Student: Which surface does this nanobody cover on the sulfur carrier protein ThiS from an unclassified Polaribacter?

Target: MMTIKVNNETQDISKNTTLQELVDFLKVKTNGIAIAINSNVVKRTDWSSKTLQQEDVVLIIKSTQGG

Starting nanobody: QVQLQESGGGLVQAGGSLRLSCAASGRTSSILYVGWFRQAPGKEREFVATVLISDNITVYADFVKGRFTLSRDNAKNMVYLQMNSLKPEDTAVYYCGALLLSDSGNLDDNEYYWGQGTQVTVSS

Here is the predicted structure of the unmutated complex.
């Protein structure tokens, strides 16, 4: 298990978890979002290949009105 | 609740600069991130730059490529976007946006707040 933050909330995840798997696990609605890991935006086409690391800071940024 | 008010937009020639300001008021201590988004005519609103308040981490969209700089004045609850080397493609309404975390810890319960927007027009 390893520990990351997603929008300042601690998550414990398996090693080798991809960003796509994290998004699926959290059930995040993906329309109109950008995701950054440690200040670096990860393109949507790279989510399935980007592997999370211990203590990564994940920021989910929503650009459309959600409510 | 949080209120966001943008200012500083205007008409500028390509290659020029503008500085946008966002004044935040209300329950500002609950803000997780605050930053800038833009919407050009006929396009969806897109992320420009944000800062994660707790860690002071700034994130920029790829198209920024060092041309814009986000900064804060915490004492005044102000967030700024310094926009340099402006291009006609930067023409858009720029919005200040903030995310406040809910007490539940559920991402679906998060509250998003938007300002009214400020027009930036870059002429060739």
């Amino acid at each position: 298990m390893m520990t990351i933050k997603v929008n300042n909330e601690t998550q414990d995840i398996s090693k080798n978890t991809t960003l796509q798997e994290l998004v699926d696990f959290l059930k995040v609605k993906t329309n109109g979002i950008a995701i950054a890991i440690n200040s670096n935006v990860v393109k949507r086409t790279d989510w399935s290949s980007k592997t999370l690391q211990q203590e990564d800071v994940v920021l989910i940024i929503k650009s459309t009105q959600g409510g | 609740q949080v209120q966001l008010q943008e200012s500083g937009g205007g008409l500028v020639q390509a290659g020029g600069s503008l500085r946008l300001s966002c004044a935040a008021s209300g329950r500002t201590s609950s803000i997780l991130y605050v930053g800038w988004f833009r919407q050009a005519p006929g396009k969806e609103r897109e992320f420009v730059a944000t800062v994660l308040i707790s860690d002071n981490i700034t994130v920029y969209a790829d198209f920024v490529k060092g041309r814009f700089t986000l900064s804060r004045d915490n004492a005044k609850n102000m967030v700024y976007l310094q926009m340099n080397s402006l291009k006609p493609e930067d023409t858009a309404v720029y919005y200040c946006g903030a995310l406040l975390l809910s007490d539940s810890g559920n991402l679906d319960d998060n509250e998003y707040y938007w300002g009214q927007g400020t027009q930036v027009t870059v002429s060739s």

Tutor: It covers a nonpolar strand surface formed by target A34, A36, L59 and I61, along with nearby K62 and the loops around N7, S39 and S63. Numbering runs sequentially along each chain, with no antibody scheme. Every structure and binding effect here is computed, not measured. Each mutant is compared with the parent sequence, meaning the best design so far.

Student: Is Y33I/Y112W bad news for binding?

Tutor: Yes, predicted binding suffers, so the parent sequence stays. In CDR1, binder Y33 lies against target L59 and I61 and hydrogen bonds to the K62 backbone, while isoleucine keeps only I61. In CDR3, binder Y112 rests on target K62, but tryptophan just grazes S39. The pose also shifts, so the blame is hard to assign.

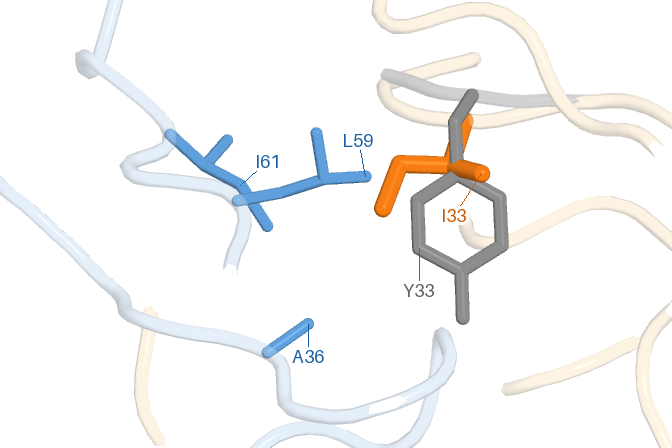
Y33I near target A36, L59 and I61, with the old binder laid onto the new pose, the old side chain gray, the new one orange and target residues blue. Here and below, any dashes link polar atoms that lie close in one sampled model; the text goes by what most predictions agree on, which may be fewer bonds.

Student: Is T50I likely to be harmful to binding?

Tutor: No, it is predicted to help, and it joins the parent sequence. The CDR2 threonine only brushes target L59 and I61, whereas isoleucine sits against I61, probably a better match for that nonpolar surface. Binder F47 gains target V41 and binder L52 gains target L59, although binder I57 and V59 lose target S39 and A36, respectively.

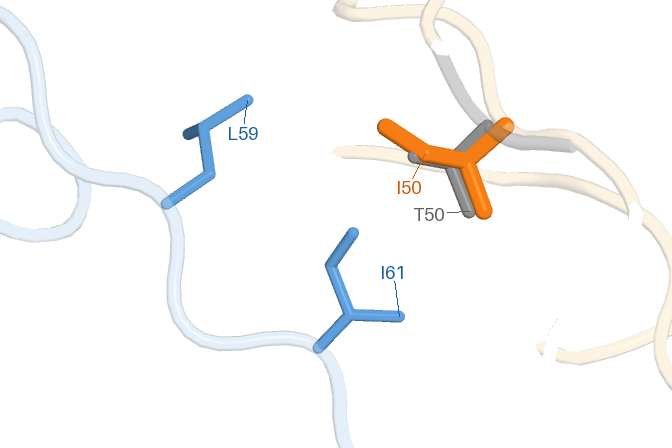
T50I beside target L59 and I61.

Student: Consider L32I. Does it raise, lower, or preserve binding?

Tutor: It raises predicted binding and is carried forward. Both side chains at this CDR1 position touch target N7, so the visible gains lie in CDR2. Binder S54 hydrogen bonds to target N8, binder D55 forms a salt bridge with target K5, and binder I57 regains target S39. Branching closer to the backbone may help position the neighboring loop.

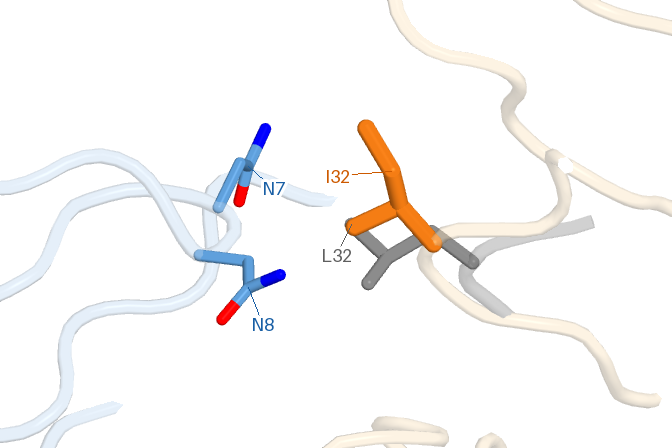
L32I beside target N7 and N8.

Student: Frankly, is N110I bad news?

Tutor: Yes, modelled binding suffers badly, and the replacement is dropped. The CDR3 asparagine only skims target N7, and isoleucine finds no lasting contact. Elsewhere, backbone hydrogen bonds from binder F47 to target S63 and from binder T58 to target S39 disappear. The local contacts don't explain so large a loss, though asparagine might support the loop's shape.

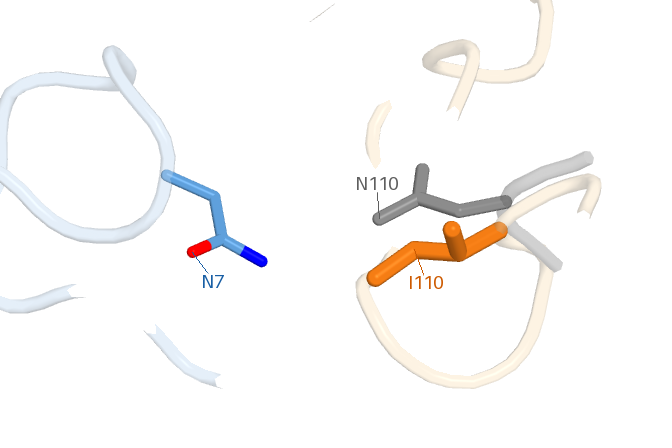
N110I near target N7.

Student: Is Y33S/D108Y likely to be harmful?

Tutor: Yes, it is predicted to harm binding, and neither replacement stays. In CDR3, binder D108 hardly reaches target K27 and K29, while tyrosine meets V6, L26 and V28 and hydrogen bonds to Q11. But serine at binder 33 gives up target I61 and the K62 backbone bond, and other contacts rearrange. Losing Y33 may outweigh the new contacts, though this pair cannot prove it.

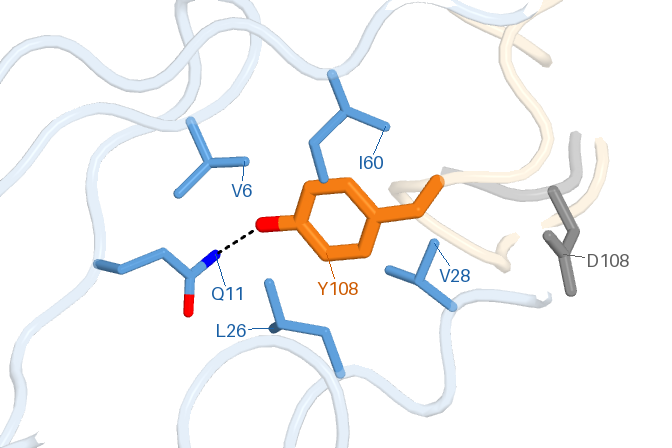
D108Y among target V6, Q11, L26, V28 and I60, with the old binder laid onto the new pose.

Student: Take I57L/L107F. Does binding rise, fall, or hold?

Tutor: It rises in the prediction, and both replacements enter the parent sequence. In CDR3, binder L107 touches target L26, while the larger phenylalanine spans V6, L26 and V28. In CDR2, leucine at binder 57 keeps target V57 and trades S39 for N38. The salt bridge from binder D55 to target K5 is lost. Broader nonpolar coverage is a plausible cause of the gain, but neither replacement is isolated.

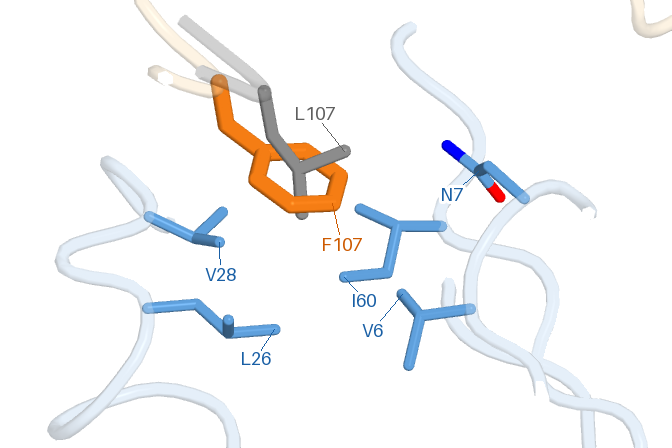
L107F among target V6, N7, L26, V28 and I60.

Student: Does I50V/L57M spell bad news?

Tutor: No, good news: computed binding rises, and this becomes the parent sequence. Valine at binder 50 still meets target I61. Methionine at binder 57 keeps target N38 and V57 and adds S39 and L59, perhaps because its long, flexible chain can follow the surface. Binder Y33 also gains target L59, while binder T58 loses its backbone bond to target S39. The credit belongs to the pair.

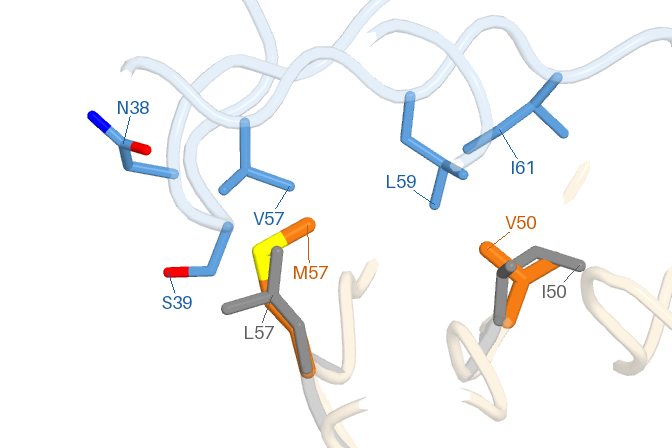
L57M and I50V with target N38, S39, V57, L59 and I61.

Student: Is F107Y likely to hurt binding?

Tutor: No, it is expected to be neutral, so binder F107 stays. Both rings contact target V6, L26 and V28. Tyrosine adds a hydrogen bond to the target V6 backbone but loses I60. That loss, or the cost of taking a hydroxyl out of water, may cancel the new bond.

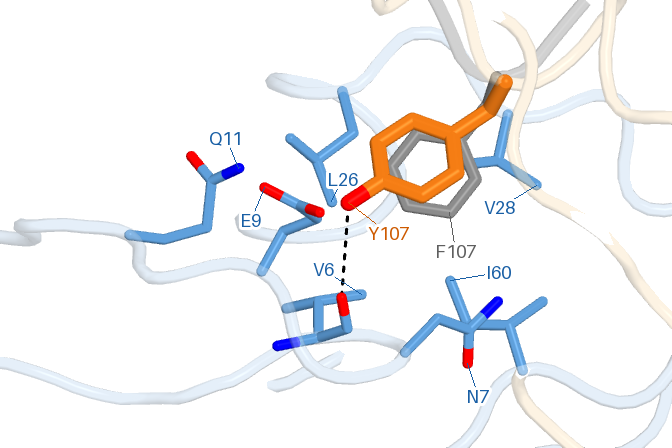
F107Y with target residues including V6, L26, V28 and I60.

Student: Consider D55Y/L99A. Does it raise, lower, or preserve binding?

Tutor: It roughly preserves predicted binding, and the parent sequence is unchanged. In CDR2, binder D55 only grazes target V57, while tyrosine lies against K5 and V57. In CDR3, trimming binder L99 to alanine removes its contact with target N7, and binder M57 also loses target L59. Gains and losses may offset each other, or each may matter little.

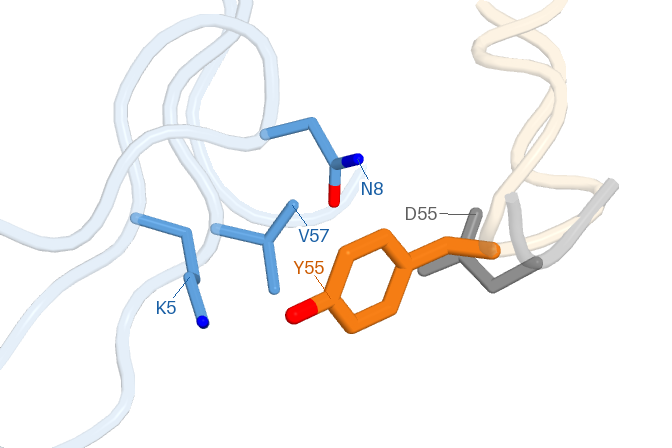
D55Y near target K5, N8 and V57.

Student: Is V59S bad news for binding?

Tutor: Yes, predicted binding falls sharply, so valine stays. Binder V59 in CDR2 rests against target A36 and S39. Serine keeps S39 and even hydrogen bonds to its backbone, but lets go of A36, and binder Y33 loses target L59. A polar bond appears to be a poor substitute for nonpolar cover here.

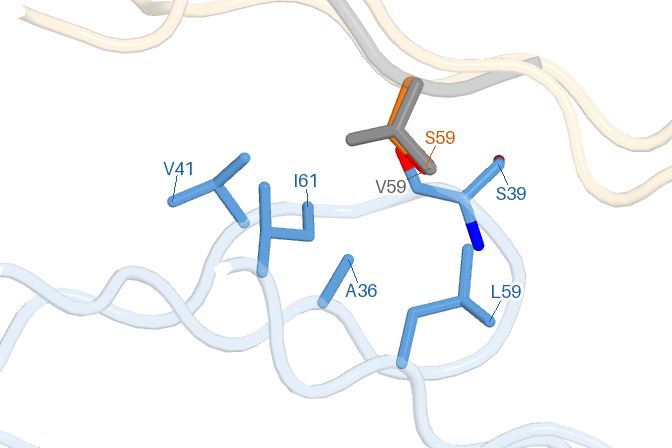
V59S with target A36, S39, V41, L59 and I61.

Student: Is I32P likely to be harmful?

Tutor: Yes, it is predicted to be very harmful and is not kept. Proline still touches target N7, but binder L52 and M57 both lose target L59. The backbone bond to target S63 passes from binder F47 to R45, and binder Y33 gains a bond to the target I60 backbone. Proline restricts the backbone and lacks an amide hydrogen, so it may reshape CDR1 and disturb the wider fit.

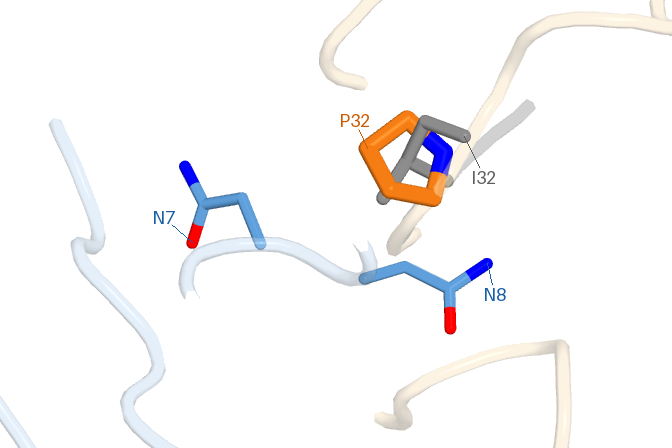
I32P beside target N7 and N8.

Student: What about L101R: does it raise, lower, or preserve binding?

Tutor: It preserves modelled binding, more or less, and leucine stays. Binder L101 in CDR3 leans on target E9, and arginine forms a salt bridge with it instead. Charged groups are already well solvated by water, which may be why pairing them brings no clear gain.

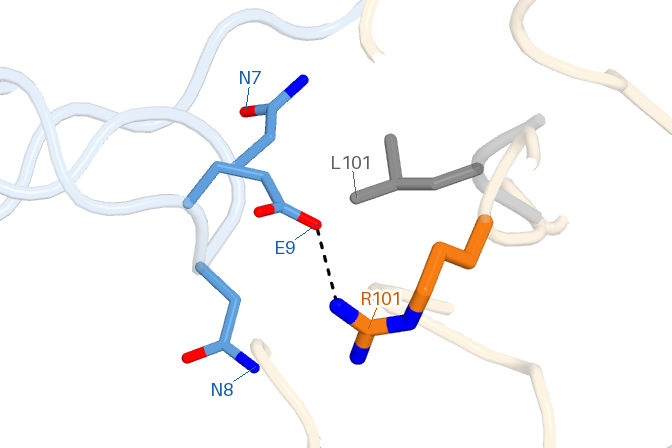
L101R near target N7, N8 and E9.

Student: And is L101I bad news?

Tutor: No, the prediction is neutral news, and the parent sequence stands. Isoleucine contacts target E9 just as leucine does. With arginine also tolerated, this position seems undemanding about shape and charge.

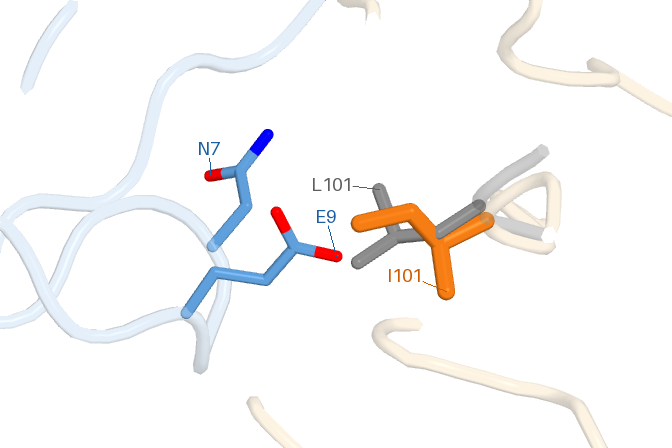
L101I near target N7 and E9.

Student: Is I32P/L101I likely to harm binding?

Tutor: Yes, a large loss is predicted, and the mutant is set aside. The replaced residues still touch target N7 and E9, respectively. As with proline alone, binder Y33 bonds to the target I60 backbone, and the backbone bond to target S63 moves from binder F47 to R45. Since L101I alone is neutral, proline is the probable cause.

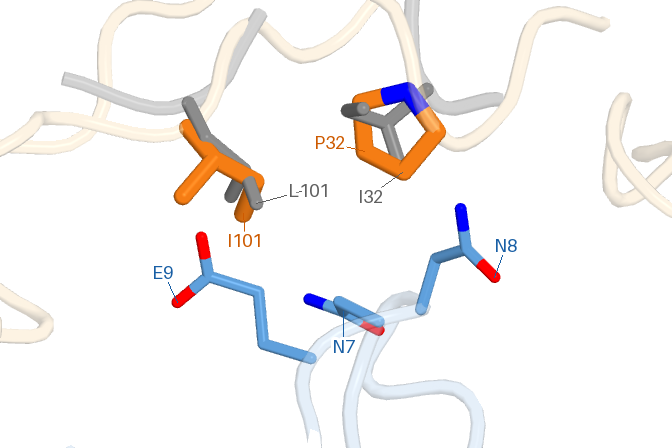
L101I and I32P with target N7, N8 and E9.

Student: Consider L99T/Y112W. Does binding go up, go down, or hold?

Tutor: Computed binding goes down, so neither is kept. Threonine at binder 99 loses leucine's contact with target N7, while tryptophan at binder 112 stays on target K62. Binder D108 gains a salt bridge to that lysine, but binder F47 loses its backbone bond to target S63. Both mutants containing Y112W fare worse, yet each carries another replacement that could be responsible.

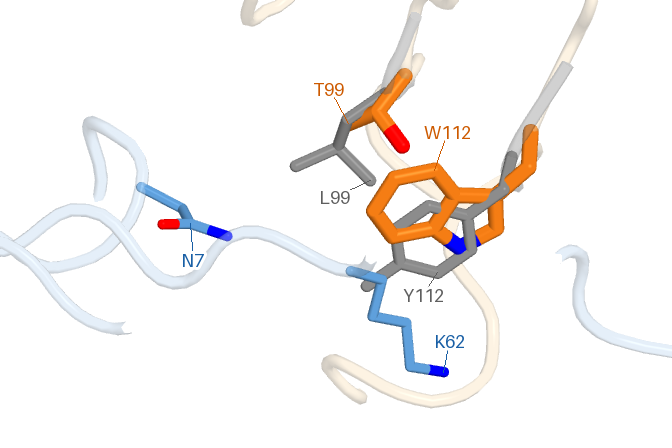
Y112W and L99T with target N7 and K62.

Student: Is going back with I32L bad news?

Tutor: Yes, predicted binding suffers, and isoleucine stays. Leucine touches target N8 as well as N7, but binder S54 loses its hydrogen bond to that N8. Binder L52 and L99 also lose target L59 and N7, respectively. This agrees with L32I and suggests that isoleucine helps by accommodating its neighbors.

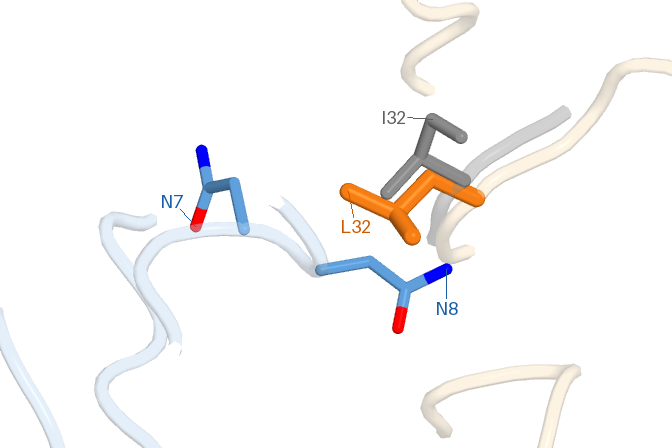
I32L beside target N7 and N8.

Student: Which design comes out best overall?

Tutor: The one carrying L32I/T50V/I57M/L107F. Its predicted binding is far better than that of the starting nanobody, and its interface is modelled with confidence.

Final nanobody: QVQLQESGGGLVQAGGSLRLSCAASGRTSSIIYVGWFRQAPGKEREFVAVVLISDNMTVYADFVKGRFTLSRDNAKNMVYLQMNSLKPEDTAVYYCGALLLSDSGNFDDNEYYWGQGTQVTVSS

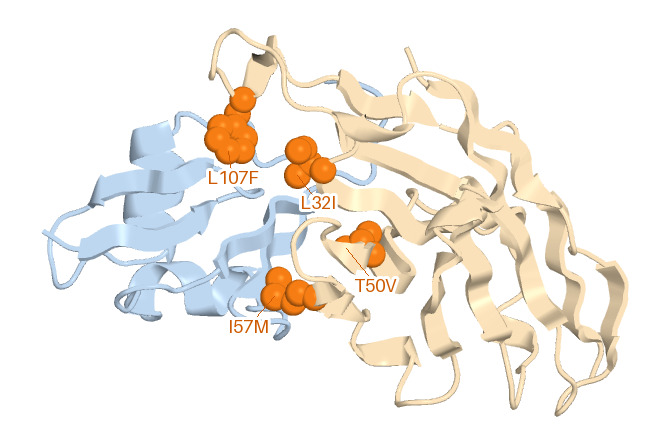
The whole final complex, with the target pale blue, the binder pale orange and side chains that differ from the start as orange spheres.

Student: So what does this target want from a binder?

Tutor: The predictions favor nonpolar cover over its strands. Binder Y33, V50 and framework F37 and F47 surround target I61, while binder Y33, L52 and M57 cover target L59, and binder V59 covers target A36. An aromatic ring at binder 107, phenylalanine or tyrosine, suits target V6, L26 and V28. Hydrogen bonds link binder Y33 to the target K62 backbone, the binder F47 backbone to target S63, and binder S54 to target N8.

On the binder, they also favor isoleucine at 32 and keeping N110, while 101 accepts leucine, isoleucine or arginine. They argue strongly against proline at 32, serine at 59 and isoleucine at 110. Shrinking Y33 or enlarging Y112 looks risky too, though that evidence comes only from paired replacements. An added hydrogen bond or salt bridge is no guarantee of better predicted binding, especially when it costs nonpolar contact.